# Mutating a minibinder against an HxlR-type helix-turn-helix protein

The surface this binder covers has two main parts: a largely nonpolar patch in the target's N-terminal half, and a C-terminal stretch mixing greasy and charged side chains. The target is an HTH hxlR-type domain-containing protein from Bacteroidota, and the binder is a three-helix, 93-residue design.

Target sequence: MATPRKEFSTNTENLQTLAEACDVNEVLAQISLRWKMQVLYCIAEGISQFSTLKKAFPTMSDQILSTRLKELKEEFLVIAEPVENTTPPQIRYIPTEKGTQLLKIILDLHHWGLNWKMVGNNYCTMNLPRLMEEDRKEK

Starting binder: SLRNQYVALLKEIKRALKAVRRLVKRYPKGSPERRKYKRIRREVKNLIKVVFAMIQALKEGDKKIFKVLEITFEDAKIDLQRAMDGLPDNDNQ

Structure prediction before any mutation:
Amino acid sequence: MATPRKEFSTNTENLQTLAEACDVNEVLAQISLRWKMQVLYCIAEGISQFSTLKKAFPTMSDQILSTRLKELKEEFLVIAEPVENTTPPQIRYIPTEKGTQLLKIILDLHHWGLNWKMVGNNYCTMNLPRLMEEDRKEK
Amino acid sequence: SLRNQYVALLKEIKRALKAVRRLVKRYPKGSPERRKYKRIRREVKNLIKVVFAMIQALKEGDKKIFKVLEITFEDAKIDLQRAMDGLPDNDNQ
Repeated sequence: MATPRKEFSTNTENLQTLAEACDVNEVLAQISLRWKMQVLYCIAEGISQFSTLKKAFPTMSDQILSTRLKELKEEFLVIAEPVENTTPPQIRYIPTEKGTQLLKIILDLHHWGLNWKMVGNNYCTMNLPRLMEEDRKEK
Repeated sequence: SLRNQYVALLKEIKRALKAVRRLVKRYPKGSPERRKYKRIRREVKNLIKVVFAMIQALKEGDKKIFKVLEITFEDAKIDLQRAMDGLPDNDNQ
């Protein structure tokens, strides 16, 4: 009997589009992990050792930083290399060409978001007096 | 000086932490208000850590680290404002 060609064909195209969207979403999920692109950016700027990265991200735990660096290495976004003439050997991280290309994409996305006012309302009124007033009023 | 400005800011944030701790305790455990103020308390504590790190970077002359901390500081301010406004946590992963 007649197979609903139109429905079947439309469903197949929708599944392929969803599969392709899922692939992009998987990439986005990997790069949107908290701290991950920020750590990559710091490494590209020369803040490239575990100890100096900790100073730049004071709210990130040692375990999270270690995990982010491991992920960046495993994904070939950075390489680890020994720092010359250190005893014991110290490790620094350097972005790869893949990592550098990804950072260009991230910076373009950031600029696109600024142009369309999706992010980067750079003022933030840190309204601490509001908290202290709420404390007084709700006694 | 810039360092002195951040020291003064740190003192103001610490006063806000004391106020938020009292606000948390005013609401019953499990209430939406207590959850809101616990979130605000978390973000105020994070802001303290960032401002303290900024003061240390200025003391040590770590200009690259201080520049990154300026970005982290803006993010921490946004997170606190979102918590105060009851907006979803965008950095929750």

Binder helix 1 lay along target Met126 to Lys139, while helices 2 and 3 reached both that stretch and the patch around target Ala56. Every structure and every effect on binding here was computed by a structure prediction model, not measured. Each round mutated the running best, initially the starting binder, and was compared with it.

## Round 1: R26K and Y37F

This pair was predicted to be harmless, but was not kept. In helix 1, Arg26 had formed a salt bridge and hydrogen bond with target Asp135, whereas lysine rested against target Glu138. In helix 2, Phe37 lacked the hydroxyl that had bonded to target Glu134. These polar links appeared dispensable.

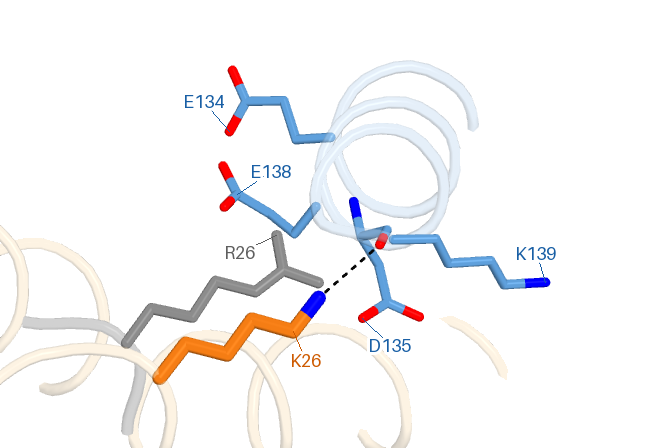
R26K beside target Glu134, Asp135, Glu138 and Lys139, with the old side chain gray, the new one orange and target residues blue. The close-ups each come from a single predicted structure, whose polar contacts are dashed; the description keeps to bonds found in a majority of the models.

## Round 2: N46Y and K64V

Predicted affinity was lower, and both mutations were dropped. Tyr46 in helix 2 met target Thr59, as asparagine had. Val64 in helix 3 still touched target Ile47 but could not reproduce lysine's hydrogen bond to the target's Glu45 backbone, one possible cause.

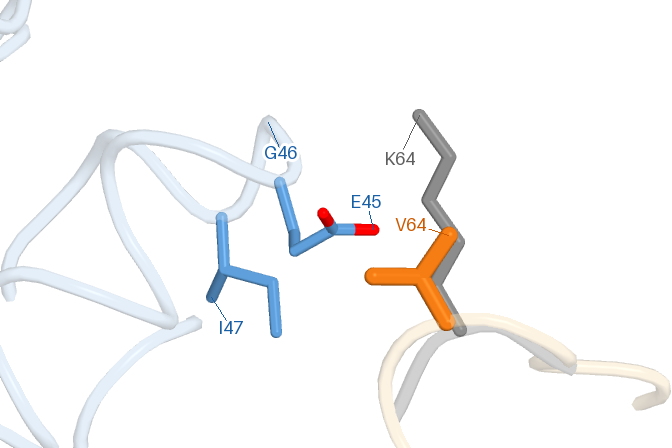
K64V with target Glu45, Gly46 and Ile47.

## Round 3: K49S

Alone, K49S was predicted to be harmful and was discarded. The long lysine in helix 2 had leaned on target Thr59, while serine only grazed Pro58 and Thr59. Binder Val68 also lost target Ile47. Side-chain reach probably mattered here.

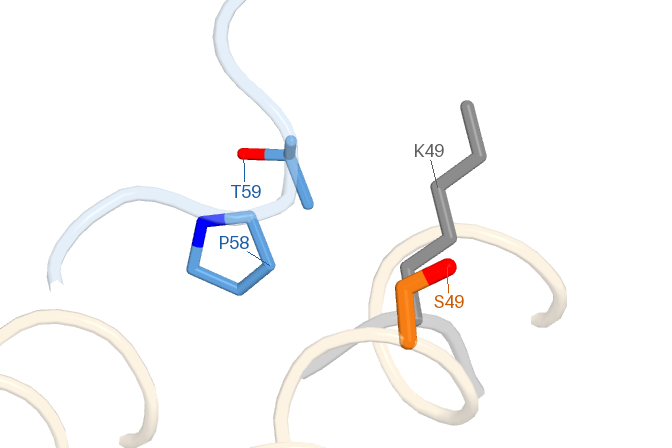
K49S with target Pro58 and Thr59.

## Round 4: L69A and M84P

The predicted effect was strongly negative, ruling the pair out. Leu69 had covered target Ala56 and Pro58, and Met84 had met target Asn127, Arg130 and Leu131. Alanine removes nonpolar bulk and proline could distort helix 3, but the model found no reliable placement for this binder, so new contacts could not be read.

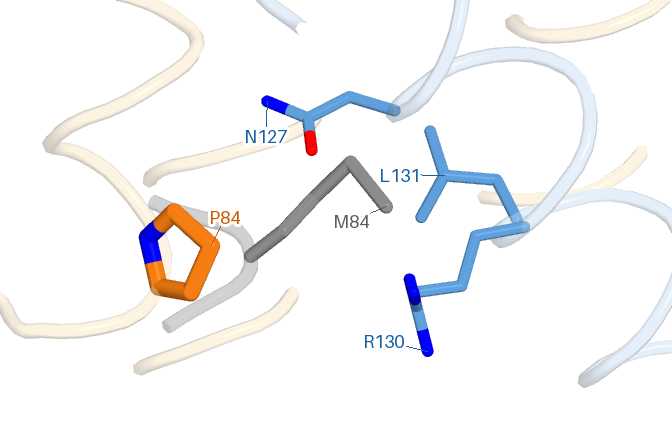
M84P with target Asn127, Arg130 and Leu131.

## Round 5: Q81G and M84Q

Predicted affinity was higher, making this the running best. Position 81 in helix 3 only skimmed the target before and after. Gln84 gave up methionine's contacts with target Arg130 and Leu131 but hydrogen-bonded to the target's Asn127 backbone, and binder Lys77 gained a backbone-to-backbone bond with target Met126. Closer polar pairing with this loop may explain the gain, though neither mutation was tested alone.

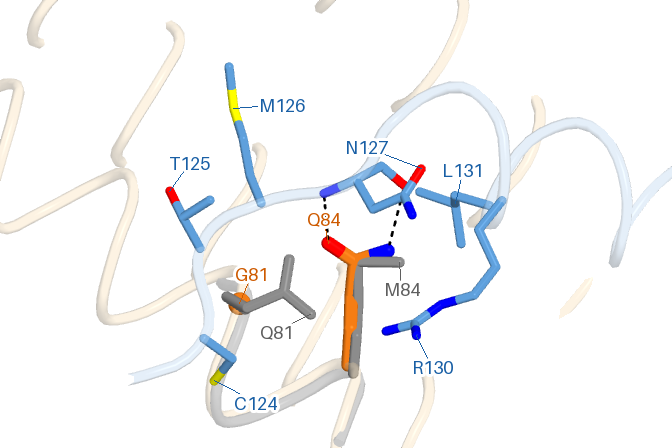
M84Q and Q81G with target Cys124 to Asn127, Arg130 and Leu131.

## Round 6: D79T

The predicted effect was neutral, so Asp79 stayed. This helix 3 residue had only brushed target Arg34, and threonine made no lasting contact. Binder Asp75 formed a salt bridge with that arginine, perhaps compensating.

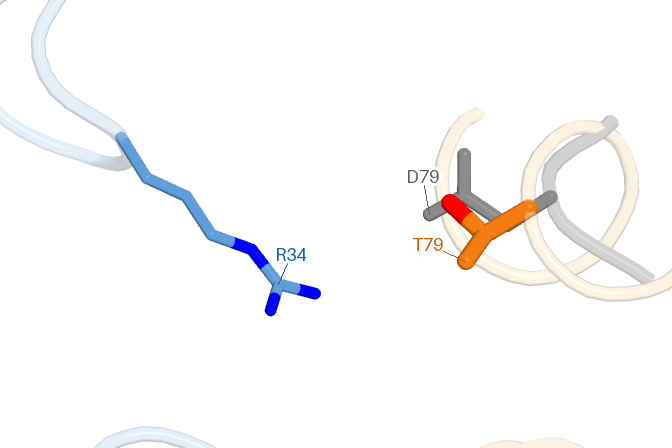
D79T with target Arg34.

## Round 7: R15V and L69M

Together these were predicted to be harmful and were rejected. Val15 in helix 1 touched target Met132 more than arginine had, and Met69 retained leucine's partners, target Ala56 and Pro58. However, binder Val68 lost target Ala56, and binder Glu60 lost its salt bridge to target Lys55. Flexible methionine may have fitted this patch less well.

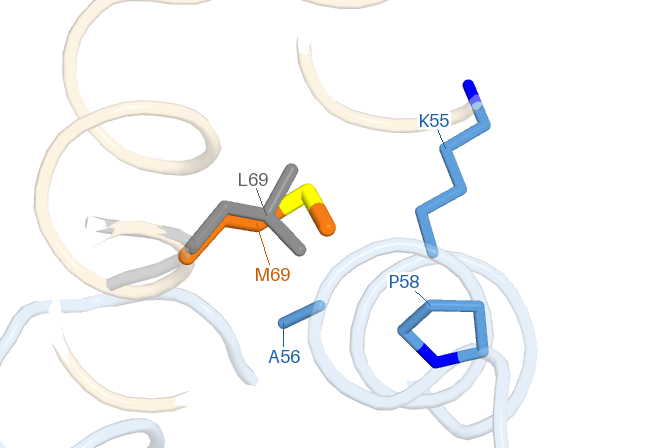
L69M with target Lys55, Ala56 and Pro58.

## Round 8: I78L

Predicted affinity was essentially unchanged, and Ile78 remained. In helix 3 it had rested against target Tyr123, whereas leucine only grazed target Cys124. The tyrosine contact seemed to contribute little.

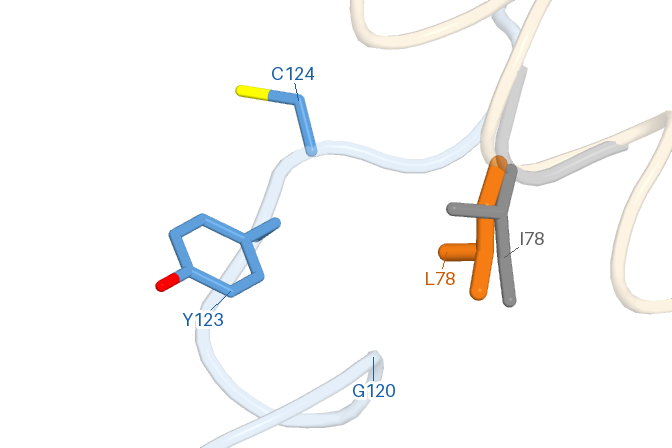
I78L with target Gly120, Tyr123 and Cys124.

## Round 9: T72N

T72N was predicted to be helpful and joined the running best. Threonine in helix 3 had hardly reached target Ala56. Asparagine hydrogen-bonded to that residue's backbone and lay against target Phe57, while binder Asp91 gained contact with target Arg34. The amide's longer reach probably let it satisfy a backbone group beside the nonpolar patch.

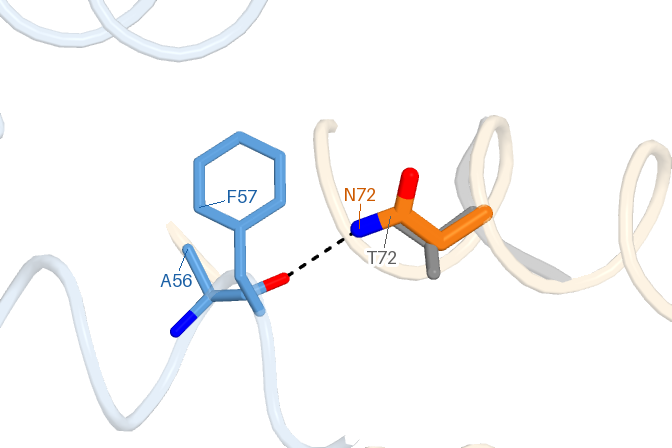
T72N with target Ala56 and Phe57.

## Round 10: R26I

This mutation was predicted to be harmless and was not adopted. Arg26 had bonded to the backbone of target Glu134, Asp135 and Lys137 and paired with the Asp135 side chain. Isoleucine simply touched target Glu138. Polar bonds near a chain end, where water competes, may be worth little.

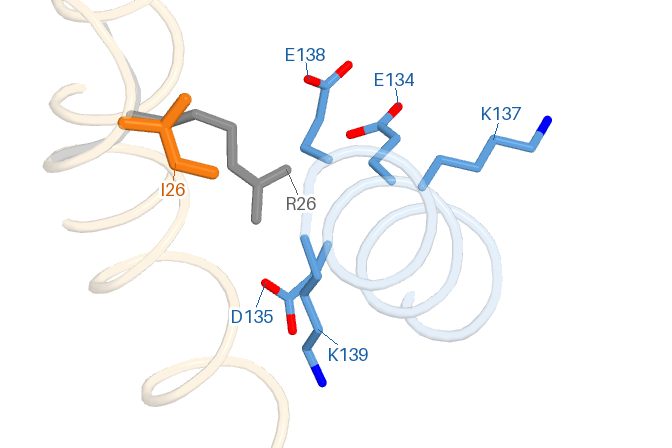
R26I with target Glu134, Asp135 and Lys137 to Lys139.

## Round 11: A16L and R22Y

The predicted effect was negative, and the pair was set aside. In helix 1, Ala16 had sat near target Leu128, Leu131 and Met132, and Arg22 had formed a salt bridge with target Asp135. Neither replacement held a contact, the binder shifted, and its Glu12 and Ala19 lost their partners. Added bulk or lost charge could have displaced the helix.

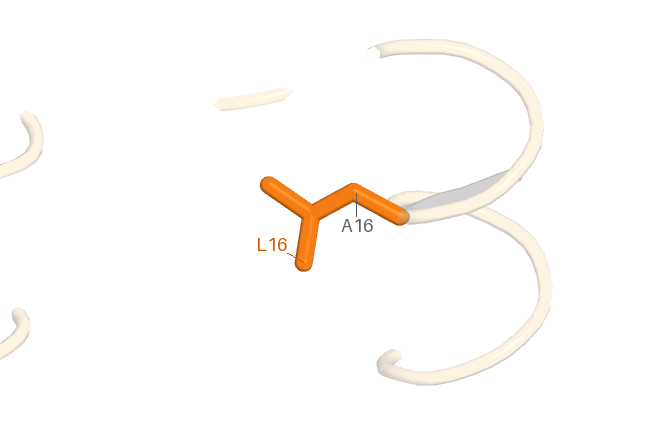
A16L, with the old binder laid onto the new pose and no target residue near enough to draw.

## Round 12: R26K and V68I

Predicted affinity stayed about level, leaving the running best in place. Lys26 kept backbone hydrogen bonding to the target's tail but lost the salt bridge. Ile68 in helix 3 retained valine's contacts with target Cys42, Ala56 and Phe57, trading Ile47 for Tyr41. The patch apparently accommodated an extra carbon.

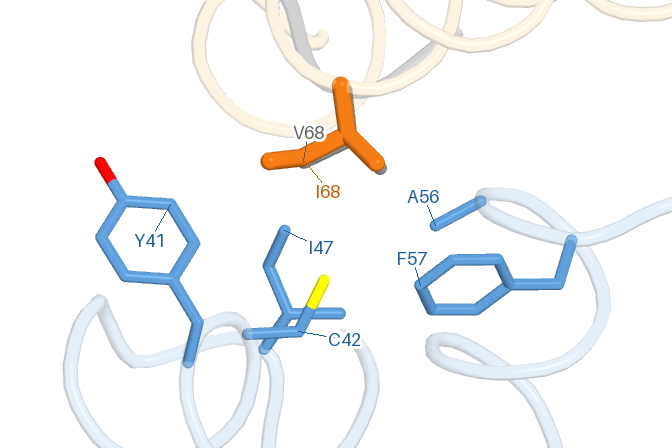
V68I with target Tyr41, Cys42, Ile47, Ala56 and Phe57.

## Round 13: V68W and Q84N

These were predicted to be very harmful and were not retained. Trp68 kept valine's partners and added target Gln38, Tyr41 and Glu45. The shorter Asn84 bonded to the target backbone at Met126 instead of Asn127, and binder Lys77 lost its backbone bond. Crowding or altered loop pairing may have outweighed the new contacts.

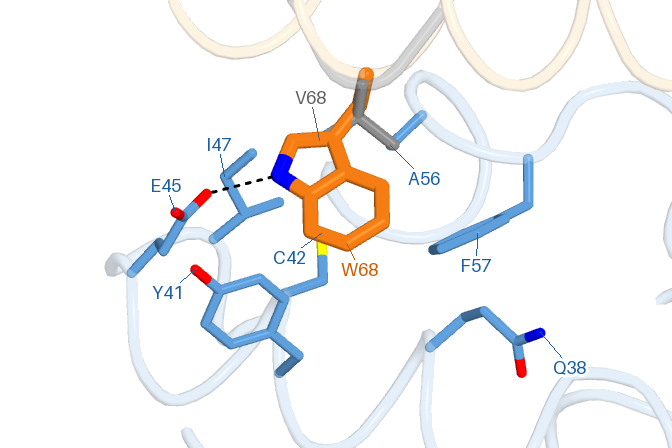
V68W with target Gln38, Tyr41, Cys42, Glu45, Ile47, Ala56 and Phe57.

## Round 14: V20P and K77F

Predicted affinity was far lower, so neither went forward. Pro20 touched target Leu131 more than valine had, but proline tends to kink helices, and nearby Ala19 and Leu23 lost contacts. Phe77 abandoned lysine's partner, target Met126, for Cys124 and Asn127. Either disturbance could have been responsible.

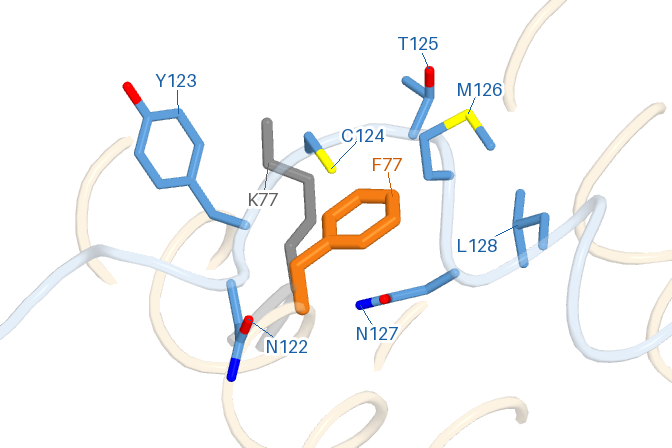
K77F with target Asn122 to Leu128.

## Round 15: R26K and Q84I

The pair had a negative predicted effect and was dropped. Lys26 lost target Asp135 but still reached Lys137 and Lys139. Ile84 touched target Asn127 and Leu131 without glutamine's hydrogen bond, and binder Leu47, Lys77 and Leu80 lost interactions with target Met126. Since R26K had been tolerated in other pairs, Q84I was the likelier cause.

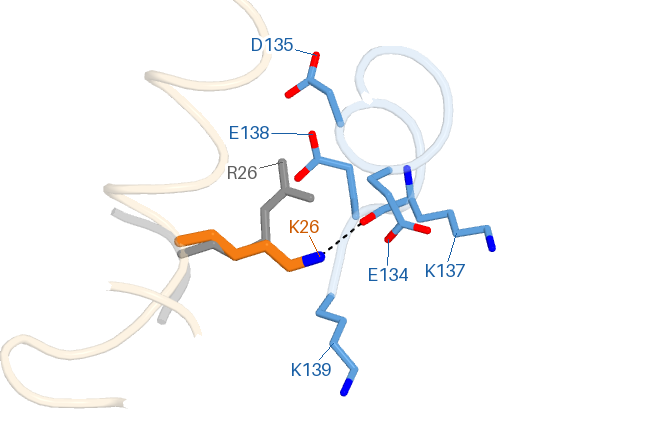
R26K with target Glu134, Asp135 and Lys137 to Lys139.

## Round 16: E12A

E12A was predicted to be harmless and was not kept. Glutamate in helix 1 had lain against target Leu128, and alanine made no stable contact, suggesting that this edge was expendable.

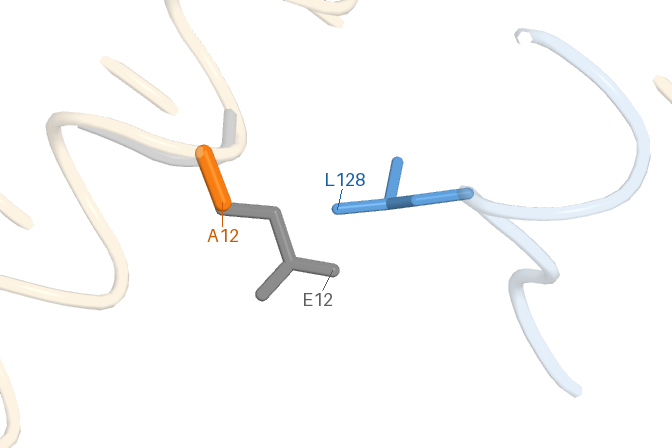
E12A with target Leu128.

## The final design

The best design came from round 9 and carried T72N, Q81G and M84Q. Its predicted affinity was much higher than the starting binder's, and its interface was modelled with confidence.

Final binder: SLRNQYVALLKEIKRALKAVRRLVKRYPKGSPERRKYKRIRREVKNLIKVVFAMIQALKEGDKKIFKVLEINFEDAKIDLGRAQDGLPDNDNQ

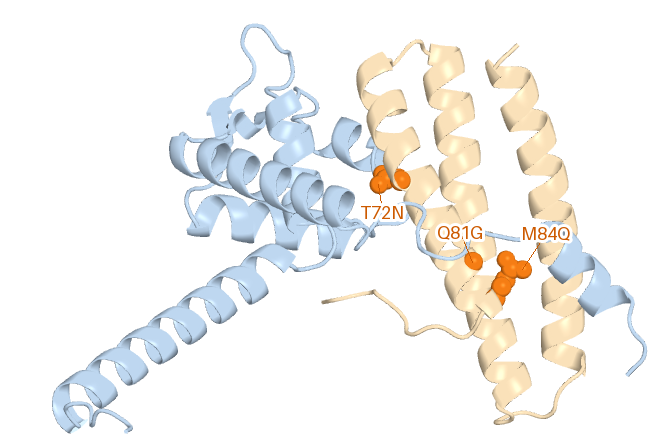
The final complex, with the target pale blue, the binder pale orange and side chains that differ from the start as orange spheres.

## What this target wants

The predictions favor a binder whose helix 3 combines nonpolar fit with hydrogen bonds to the target's backbone. At the patch around target Ala56, Phe57 and Pro58, they favor valine or isoleucine at binder position 68, leucine at 69 and asparagine at 72, with a long side chain such as Lys49 reaching target Thr59. Along target Cys124 to Asn127, they favor binder Lys77 and Gln84, the latter accompanied by Gly81. Only positions 49 and 72 among these were tested singly.

Binder positions 12, 26, 37, 78 and 79 tolerated the substitutions tried. The predictions argue against shortening Lys49 and, less certainly because the mutations came in pairs, against helical prolines, tryptophan at 68, bulk at 16, and removing the polar links of binder Arg22, Lys64 or Gln84.